Q: The target is the bacterial transcriptional repressor NrdR: MKCPFCGAIDTQVIDSRVNEEGDSIRRRRRCPSCDKRFTTYETAELRMPQVVKQNGTREEFDRAKVRTSFMRALHKRPVPTEFVDQAIERIAQKVLGLGDREVPSRQMGEMVMHELYKLDKVAYIRFASVYRSFQDVDDFRDVIRDLDK

The starting minibinder is: GPIKTVDEFDDFFDQFAAALLRGDEAEIRRVLAKYGFDPNDPDGALRKALRALMEVDAELRNL

Modelled complex:
């Protein structure tokens, strides 16, 4: 790694420590040319896939956008925000684990519905009604019947 | 009375969907009457509610 003080190409690691979470490595480095010391942090770089909208446009995966959908579906529902944040992280990990460069927005919606089903049945029905564009009372009654099992 | 605001619709839908999930016929009729629907026509009320939901919550599709 290049020295930030003098630009020498190869600085030496003199100490390495993993943080308590296990997801970052703190390294102490020394430049053999100017003898100055500095600290670096090493973390995994993970690239989320792009979301392909139904109109074919692509957007970056956005946790805040997913959170807005959860919060709207769960409006006035008795669900702690901690459980919402955990659901968002499960979706993010599942999307990352697919290994693809792209994920269809339809698949995003199915993941959100799957998490809402576990969190609050009313919020699930609300989201499914809009996301799947229910036009028929029978679609709604079918969802209710399946949830009653 | 009649639903006039987004917040009134949210309150209605929350109570109506919960009553449907429980199969609570008396609560279904009470909620329908409270929000200005025909308490003897829950299917008609559901159709109106679904139409209104599509307009109010269109952003839910924007993932």
């Amino acid at each position: 790694m290049k020295c930030p003080f003098c630009g020498a190409i190869d600085t030496q690691v003199i100490d390495s420590r993993v943080n308590e979470e296990g997801d970052s490595i703190r390294r102490r480095r020394r430049c053999p040319s100017c003898d100055k010391r500095f600290t670096t942090y090493e973390t995994a770089e993970l690239r989320m896939p792009q979301v392909v909208k139904q109109n074919g446009t692509r957007e970056e995966f956005d946790r805040a956008k997913v959170r807005t959908s959860f919060m709207r579906a769960l409006h006035k529902r008795p669900v702690p925000t901690e459980f919402v944040d955990q659901a968002i992280e499960r979706i993010a990990q599942k999307v990352l684990g697919l290994g693809d460069r792209e994920v269809p927005s339809r698949q995003m919606g199915e993941m959100v519905m799957h998490e809402l089903y576990k969190l609050d049945k009313v919020a699930y029905i609300r989201f499914a009604s809009v996301y799947r564009s229910f036009q028929d009372v029978d679609d709604f009654r079918d969802v209710i019947r399946d949830l009653d099992k | 009375g009649p639903i006039k605001t987004v917040d009134e619709f949210d309150d209605f839908f929350d109570q109506f969907a919960a009553a449907l999930l429980r199969g609570d016929e008396a609560e279904i009729r009470r909620v329908l009457a409270k929000y200005g629907f025909d308490p003897n026509d829950p299917d008609g009320a559901l159709r109106k509610a679904l139409r209104a939901l599509m307009e109010v919550d269109a952003e839910l599709r924007n993932l």

How does it sit on the target?

A: It uses helices 1 and 3. Its D10, D11, D14 and D57 pair with a basic patch made of target R72, K76, R77 and R126, while its hydrophobic residues cover target V122, F127, V130, F134, V137 and F140. All structures and outcomes here are computed, with nothing measured in a lab.

Q: Binder L50, in helix 3, rests against target F134. Is the L50R candidate worse at binding than the starting design?

A: Yes, it is predicted to be worse, with no reliable pose. A charge probably suits this aromatic neighbor poorly. The start remains the template, the best design so far.

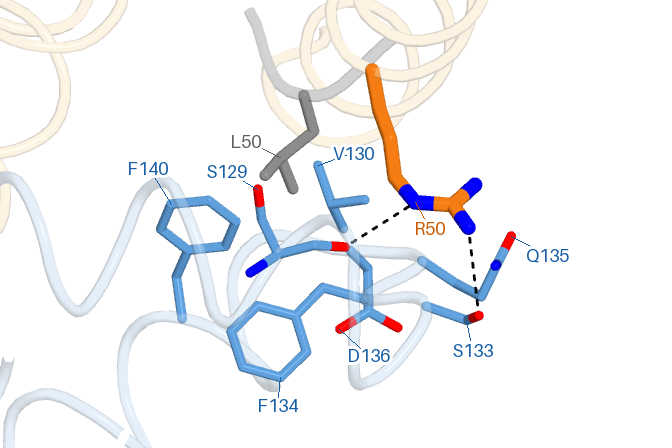
L50R near target F134 and F140, with the old side chain gray, the new one orange and target residues blue. Throughout, dashed lines are the polar contacts of just the one model drawn; the text counts only contacts that most of the models share.

Q: Binder D7, in helix 1, only grazes target H75 and K76. Does D7H help or hurt?

A: It hurts in the prediction, and the binder's placement becomes uncertain. Negative charge near target K76 may matter even without close contact.

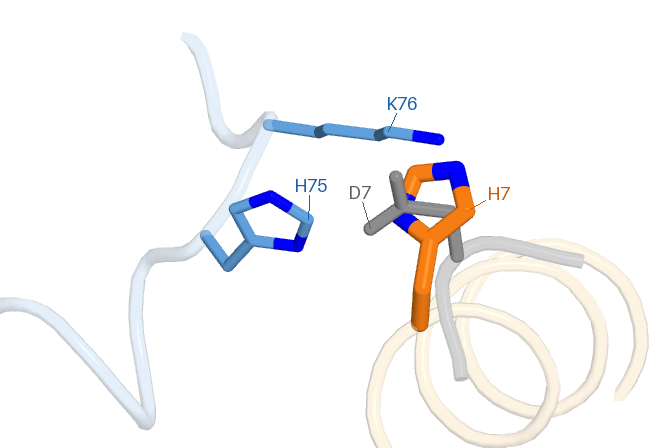
D7H beside target H75 and K76.

Q: Back at the leucine touching target F134, would L50F make the binder better?

A: Probably not; it looks worse, and no dependable pose emerges. Phenylalanine is still hydrophobic, so size or shape may matter too.

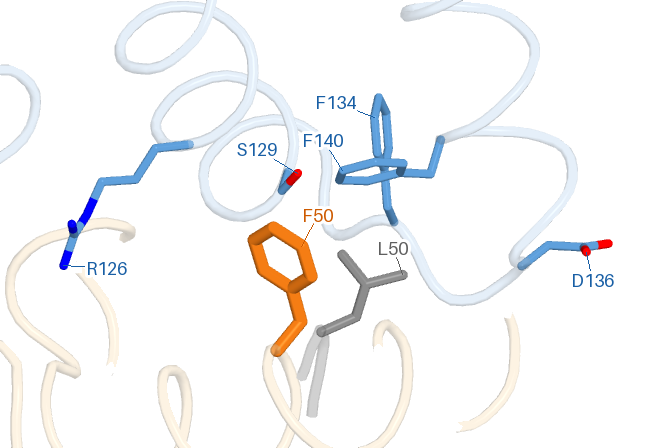
L50F laid onto the earlier design's pose, near target F134 and F140.

Q: Is L50Q, at that same contact with target F134, worse than the template?

A: Yes, it is computed to be worse, again without a settled pose. Charged, aromatic and polar replacements all fall short, suggesting a preference for leucine's aliphatic shape.

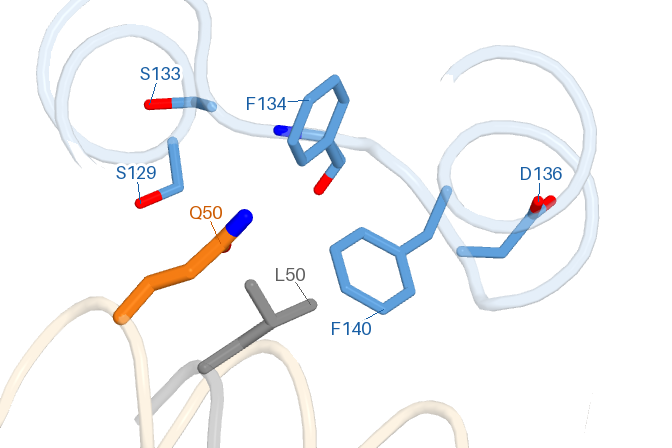
L50Q near target S133, F134 and F140.

Q: Binder L60, in helix 3, lies against target S69, R72, F127 and V130. Does L60E help or hurt?

A: It is predicted to hurt badly, leaving no trustworthy pose. Burying a carboxylate beside target F127 and V130 is probably costly.

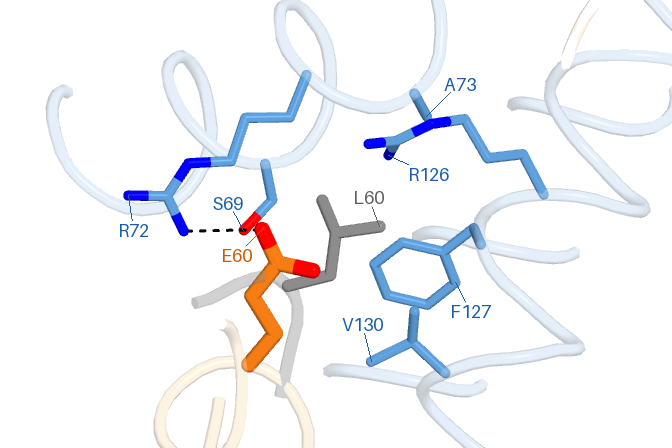
L60E among target S69, R72, F127 and V130.

Q: Binder A18, in helix 1, just brushes target V122. Would A18Y improve the binder?

A: Probably, yes, and by a large margin; this candidate becomes the template. Y18 packs against target V122, plausibly filling space that alanine leaves open. Binder D11 gains packing with target K76 and binder N62 a backbone hydrogen bond to target K53, while binder A17 loses target V122.

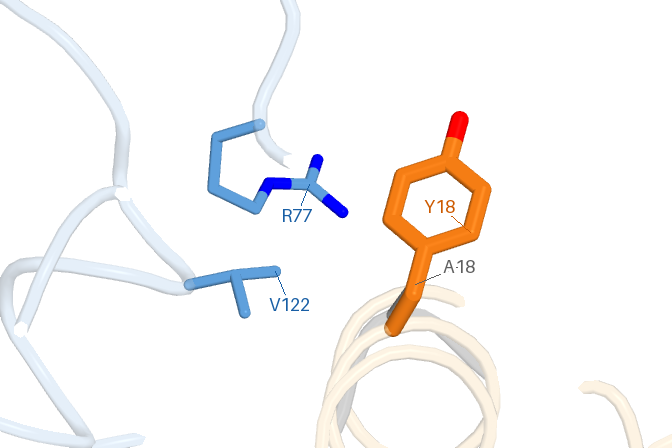
A18Y beside target R77 and V122.

Q: Binder D7 now forms a salt bridge with target K76. Is D7E worse at binding than the template?

A: No, the predictions are comparable, so D7 stays. E7 hardly reaches target K76, but keeping the negative charge may be enough.

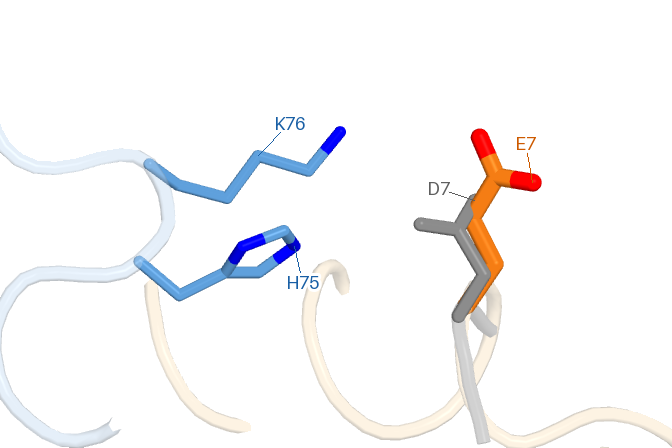
D7E beside target H75 and K76.

Q: Binder R61, in helix 3, leans on target V130. Does R61V help or hurt?

A: It hurts greatly in the model, and the pose is unresolved. Short, branched valine may lack the reach, and it is less suited to a helix.

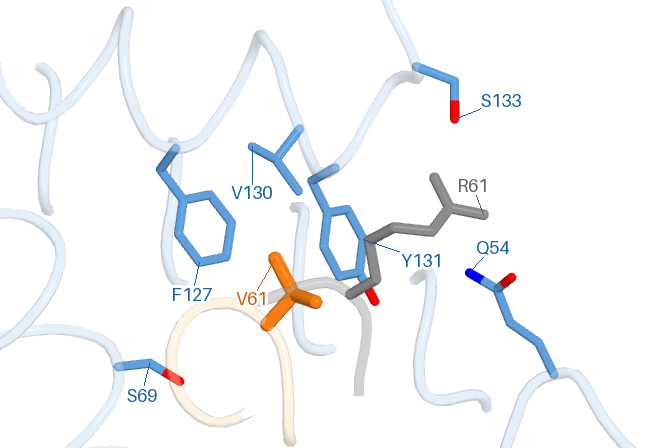
R61V near target V130, Y131 and S133.

Q: Would R61Q, at the same contact with target V130, make the binder better?

A: Probably not; it looks far worse. Yet Q61 still packs against target V130 and hydrogen-bonds to its backbone, so the local contacts don't explain the drop. Packing shifts elsewhere, with binder R47, L53 and M54 losing contacts while L21 and D57 gain some. Both replacements suggest that arginine's length or charge matters.

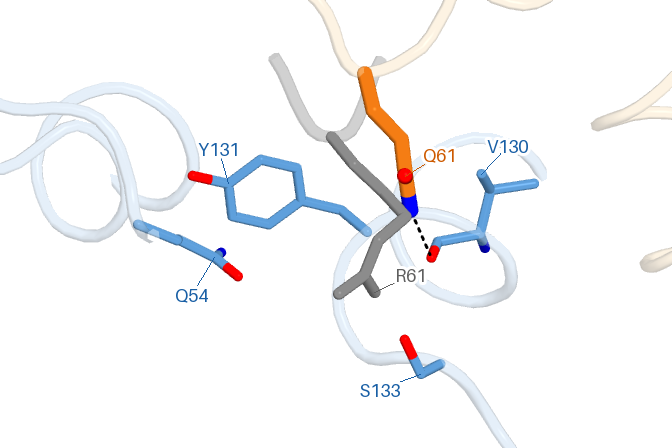
R61Q near target V130, Y131 and S133.

Q: Binder E59, in helix 3, has no consistent target contact. Is the E59Y candidate worse than the template?

A: Yes, far worse by prediction, with no reliable placement. The contacts offer no explanation, though losing an acid near target R72 could contribute.

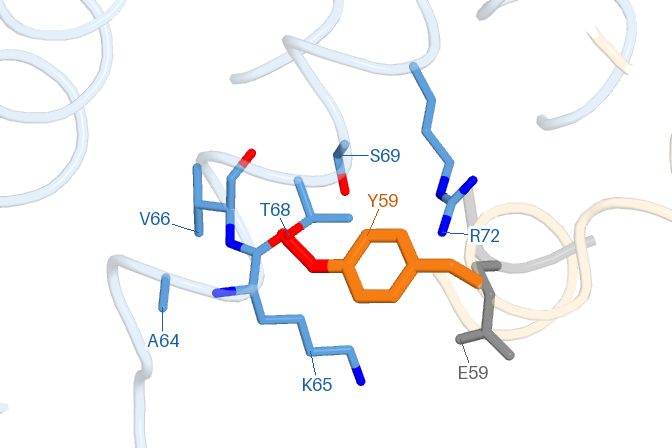
E59Y near target K65, S69 and R72.

Q: Binder L53, in helix 3, presses against target R126 and V130. Does L53A help or hurt?

A: It is expected to hurt severely, and no convincing pose remains. Trimming leucine to a methyl group probably leaves a cavity in the interface.

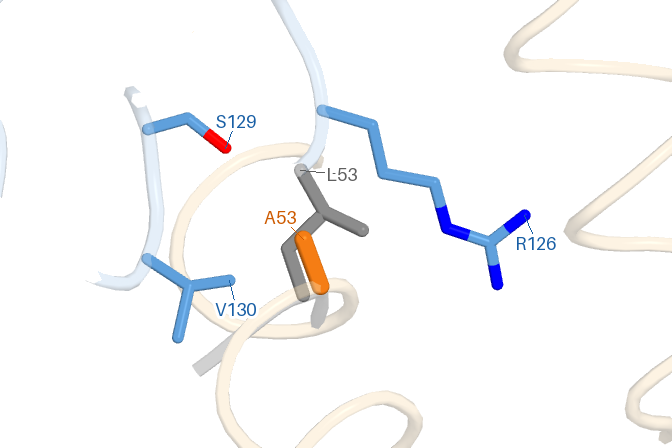
L53A beside target R126, S129 and V130.

Q: Returning to binder L60, against target S69, R72, F127 and V130, would L60F be an improvement?

A: Probably, yes, and the mutation joins A18Y in the template. F60 keeps those neighbors and adds target A73 and R126, so the ring seems to fill the pocket more fully. That apparently outweighs lost packing between binder D11 and target K76, and between binder L53 and target V130.

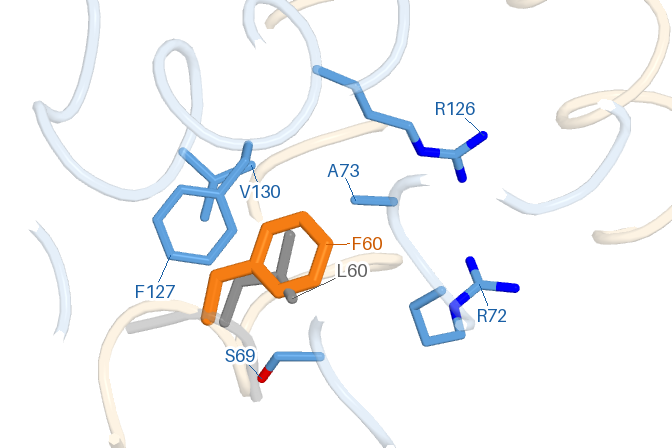
L60F among target R72, A73, R126, F127 and V130.

Q: Binder F13, in helix 1, sits against target R126 and F140. Is F13R worse at binding than the template?

A: Yes, it is predicted to be far worse, with no clear pose. It removes an aromatic ring and probably brings a repelling charge near target R126.

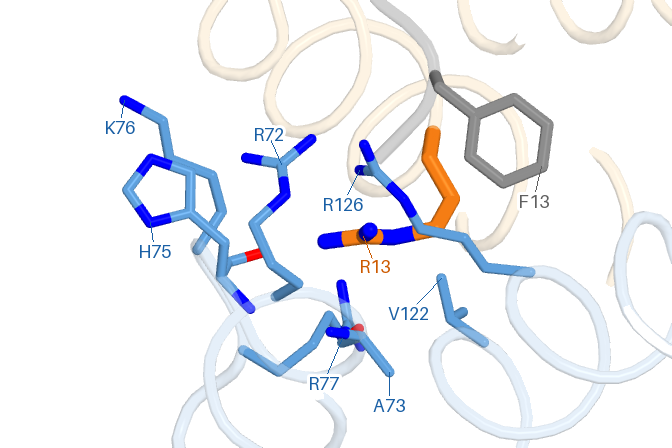
F13R laid onto the earlier design's pose, near target R77, V122 and R126.

Q: Binder L46, in helix 3, touches target V137 and F140. Does L46I help or hurt?

A: It helps in the prediction and is carried forward. I46 keeps those contacts and adds target R141, while binder A17 and L50 regain target V122 and F134, respectively. Isoleucine's different branching may seat the helices more snugly.

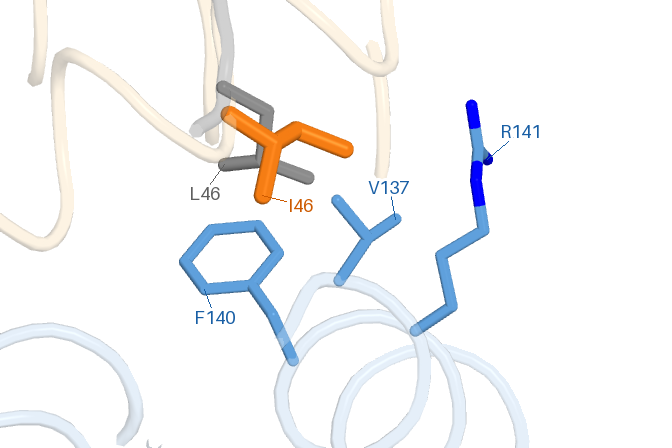
L46I beside target V137, F140 and R141.

Q: Binder D10, in helix 1, packs against and hydrogen-bonds to target H75, and forms a salt bridge with target R126. Would D10S make the binder better?

A: Probably not; it looks much worse. S10 only skims those residues, and binder D14 and A17 lose packing, although D7, F13 and L20 gain contacts. Short, neutral serine cannot replace the salt bridge, which is the likely cost.

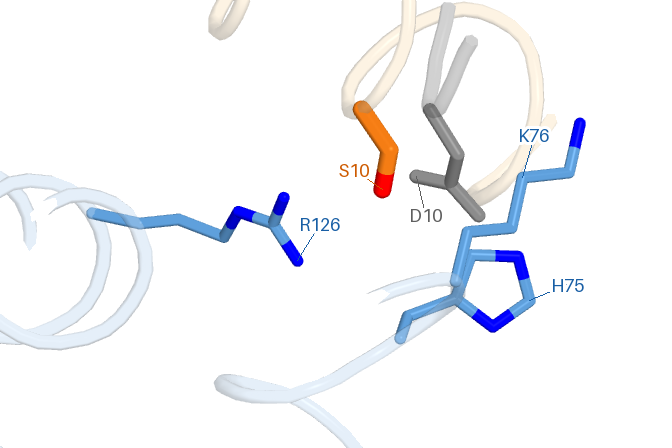
D10S near target H75, K76 and R126.

Q: Binder I46 meets target V137, F140 and R141. Is I46M worse than the template?

A: Yes, far worse as computed, and its placement is uncertain. This spot seems to prefer a compact, branched side chain over a long, flexible one.

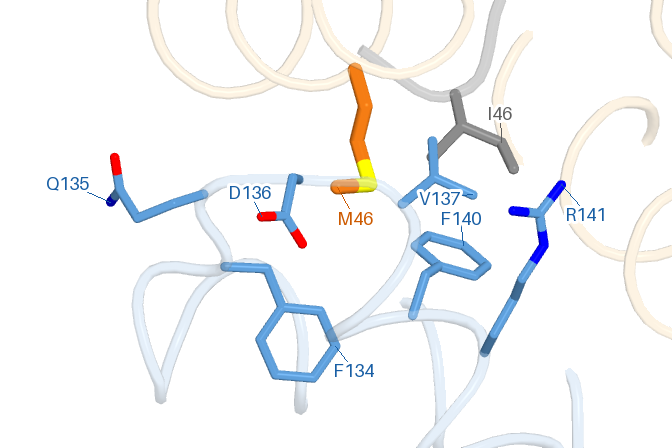
I46M near target V137, F140 and R141.

Q: Binder M54, in helix 3, rests on target V130 and S133. Does M54Q help or hurt?

A: Neither, by prediction, so M54 stays. The glutamine trades that packing for a hydrogen bond to the backbone of target S129, perhaps an even exchange.

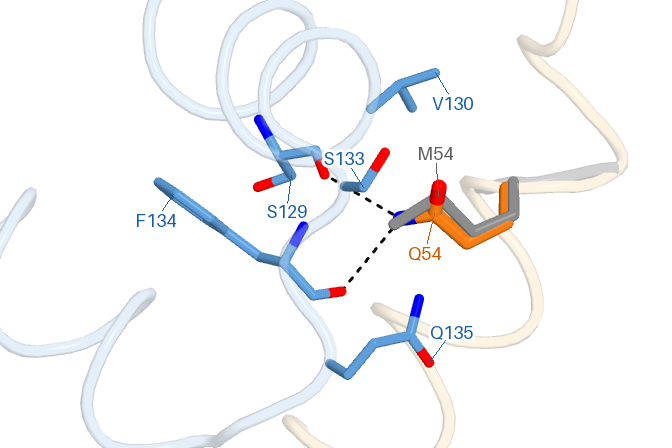
M54Q near target S129, V130 and S133.

Q: Binder E59 now lightly brushes target S69 and R72. Would E59D improve the binder?

A: Probably not; it looks unchanged, and the template keeps E59. D59 makes no lasting target contact. Set beside E59Y, this suggests that charge matters more than reach here.

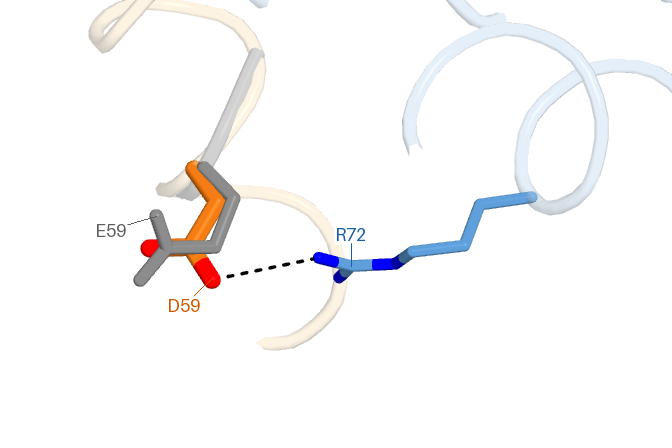
E59D near target R72.

Q: Binder D57, in helix 3, forms salt bridges with target R72 and R126. Is D57P worse at binding than the template?

A: Yes, it is modelled as far worse. P57 holds no stable target contact, and binder D14 and L21 lose packing. Binder D14 gains a bridge to target R126, and binder F13 and L20 gain packing, but the lost charge and a possibly distorted helix probably dominate.

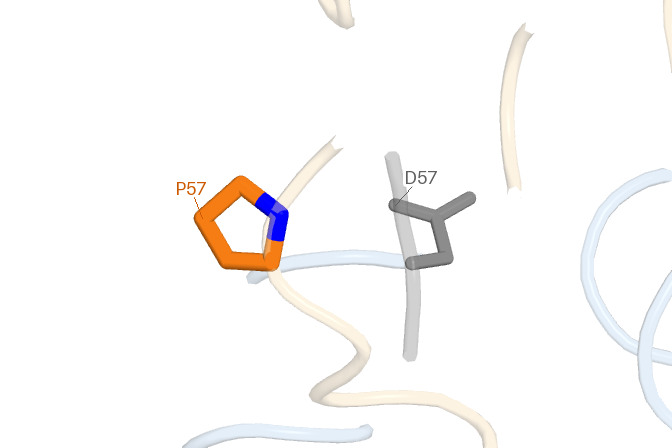
D57P, with the old binder laid onto the new pose.

Q: Which design comes out best overall?

A: The one carrying A18Y, L60F and L46I, which has a confidently modelled interface and is predicted to bind far better than the start: GPIKTVDEFDDFFDQFAYALLRGDEAEIRRVLAKYGFDPNDPDGAIRKALRALMEVDAEFRNL

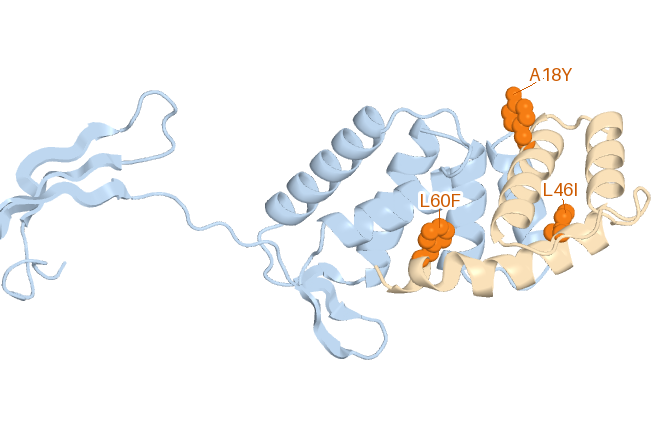
The final complex, with the target pale blue, the binder pale orange, and binder Y18, I46 and F60 as orange spheres.

Q: What does this target want from a binder?

A: The predictions favor acids facing its basic patch: binder D10 at target H75 and R126, and binder D57 at target R72 and R126. Binder D11 and D14 also form salt bridges, though no mutation tests them. At binder positions 7 and 59, either aspartate or glutamate serves.

They also favor closely fitted hydrophobic packing. On the binder, that means aromatic rings at F13, Y18 and F60, isoleucine at 46, and leucine at 50 and 53, along with arginine at 61 against target V130. Binder position 54 accepts methionine or glutamine.

They disfavor removing the binder's acids at 7, 10, 57 or 59, putting charges into its packing positions 13, 50 or 60, shortening L53 or R61, and placing proline within helix 3. Hydrophobicity alone appears insufficient, since phenylalanine at 50 and methionine at 46 both fare worse than the branched aliphatic residues they replace.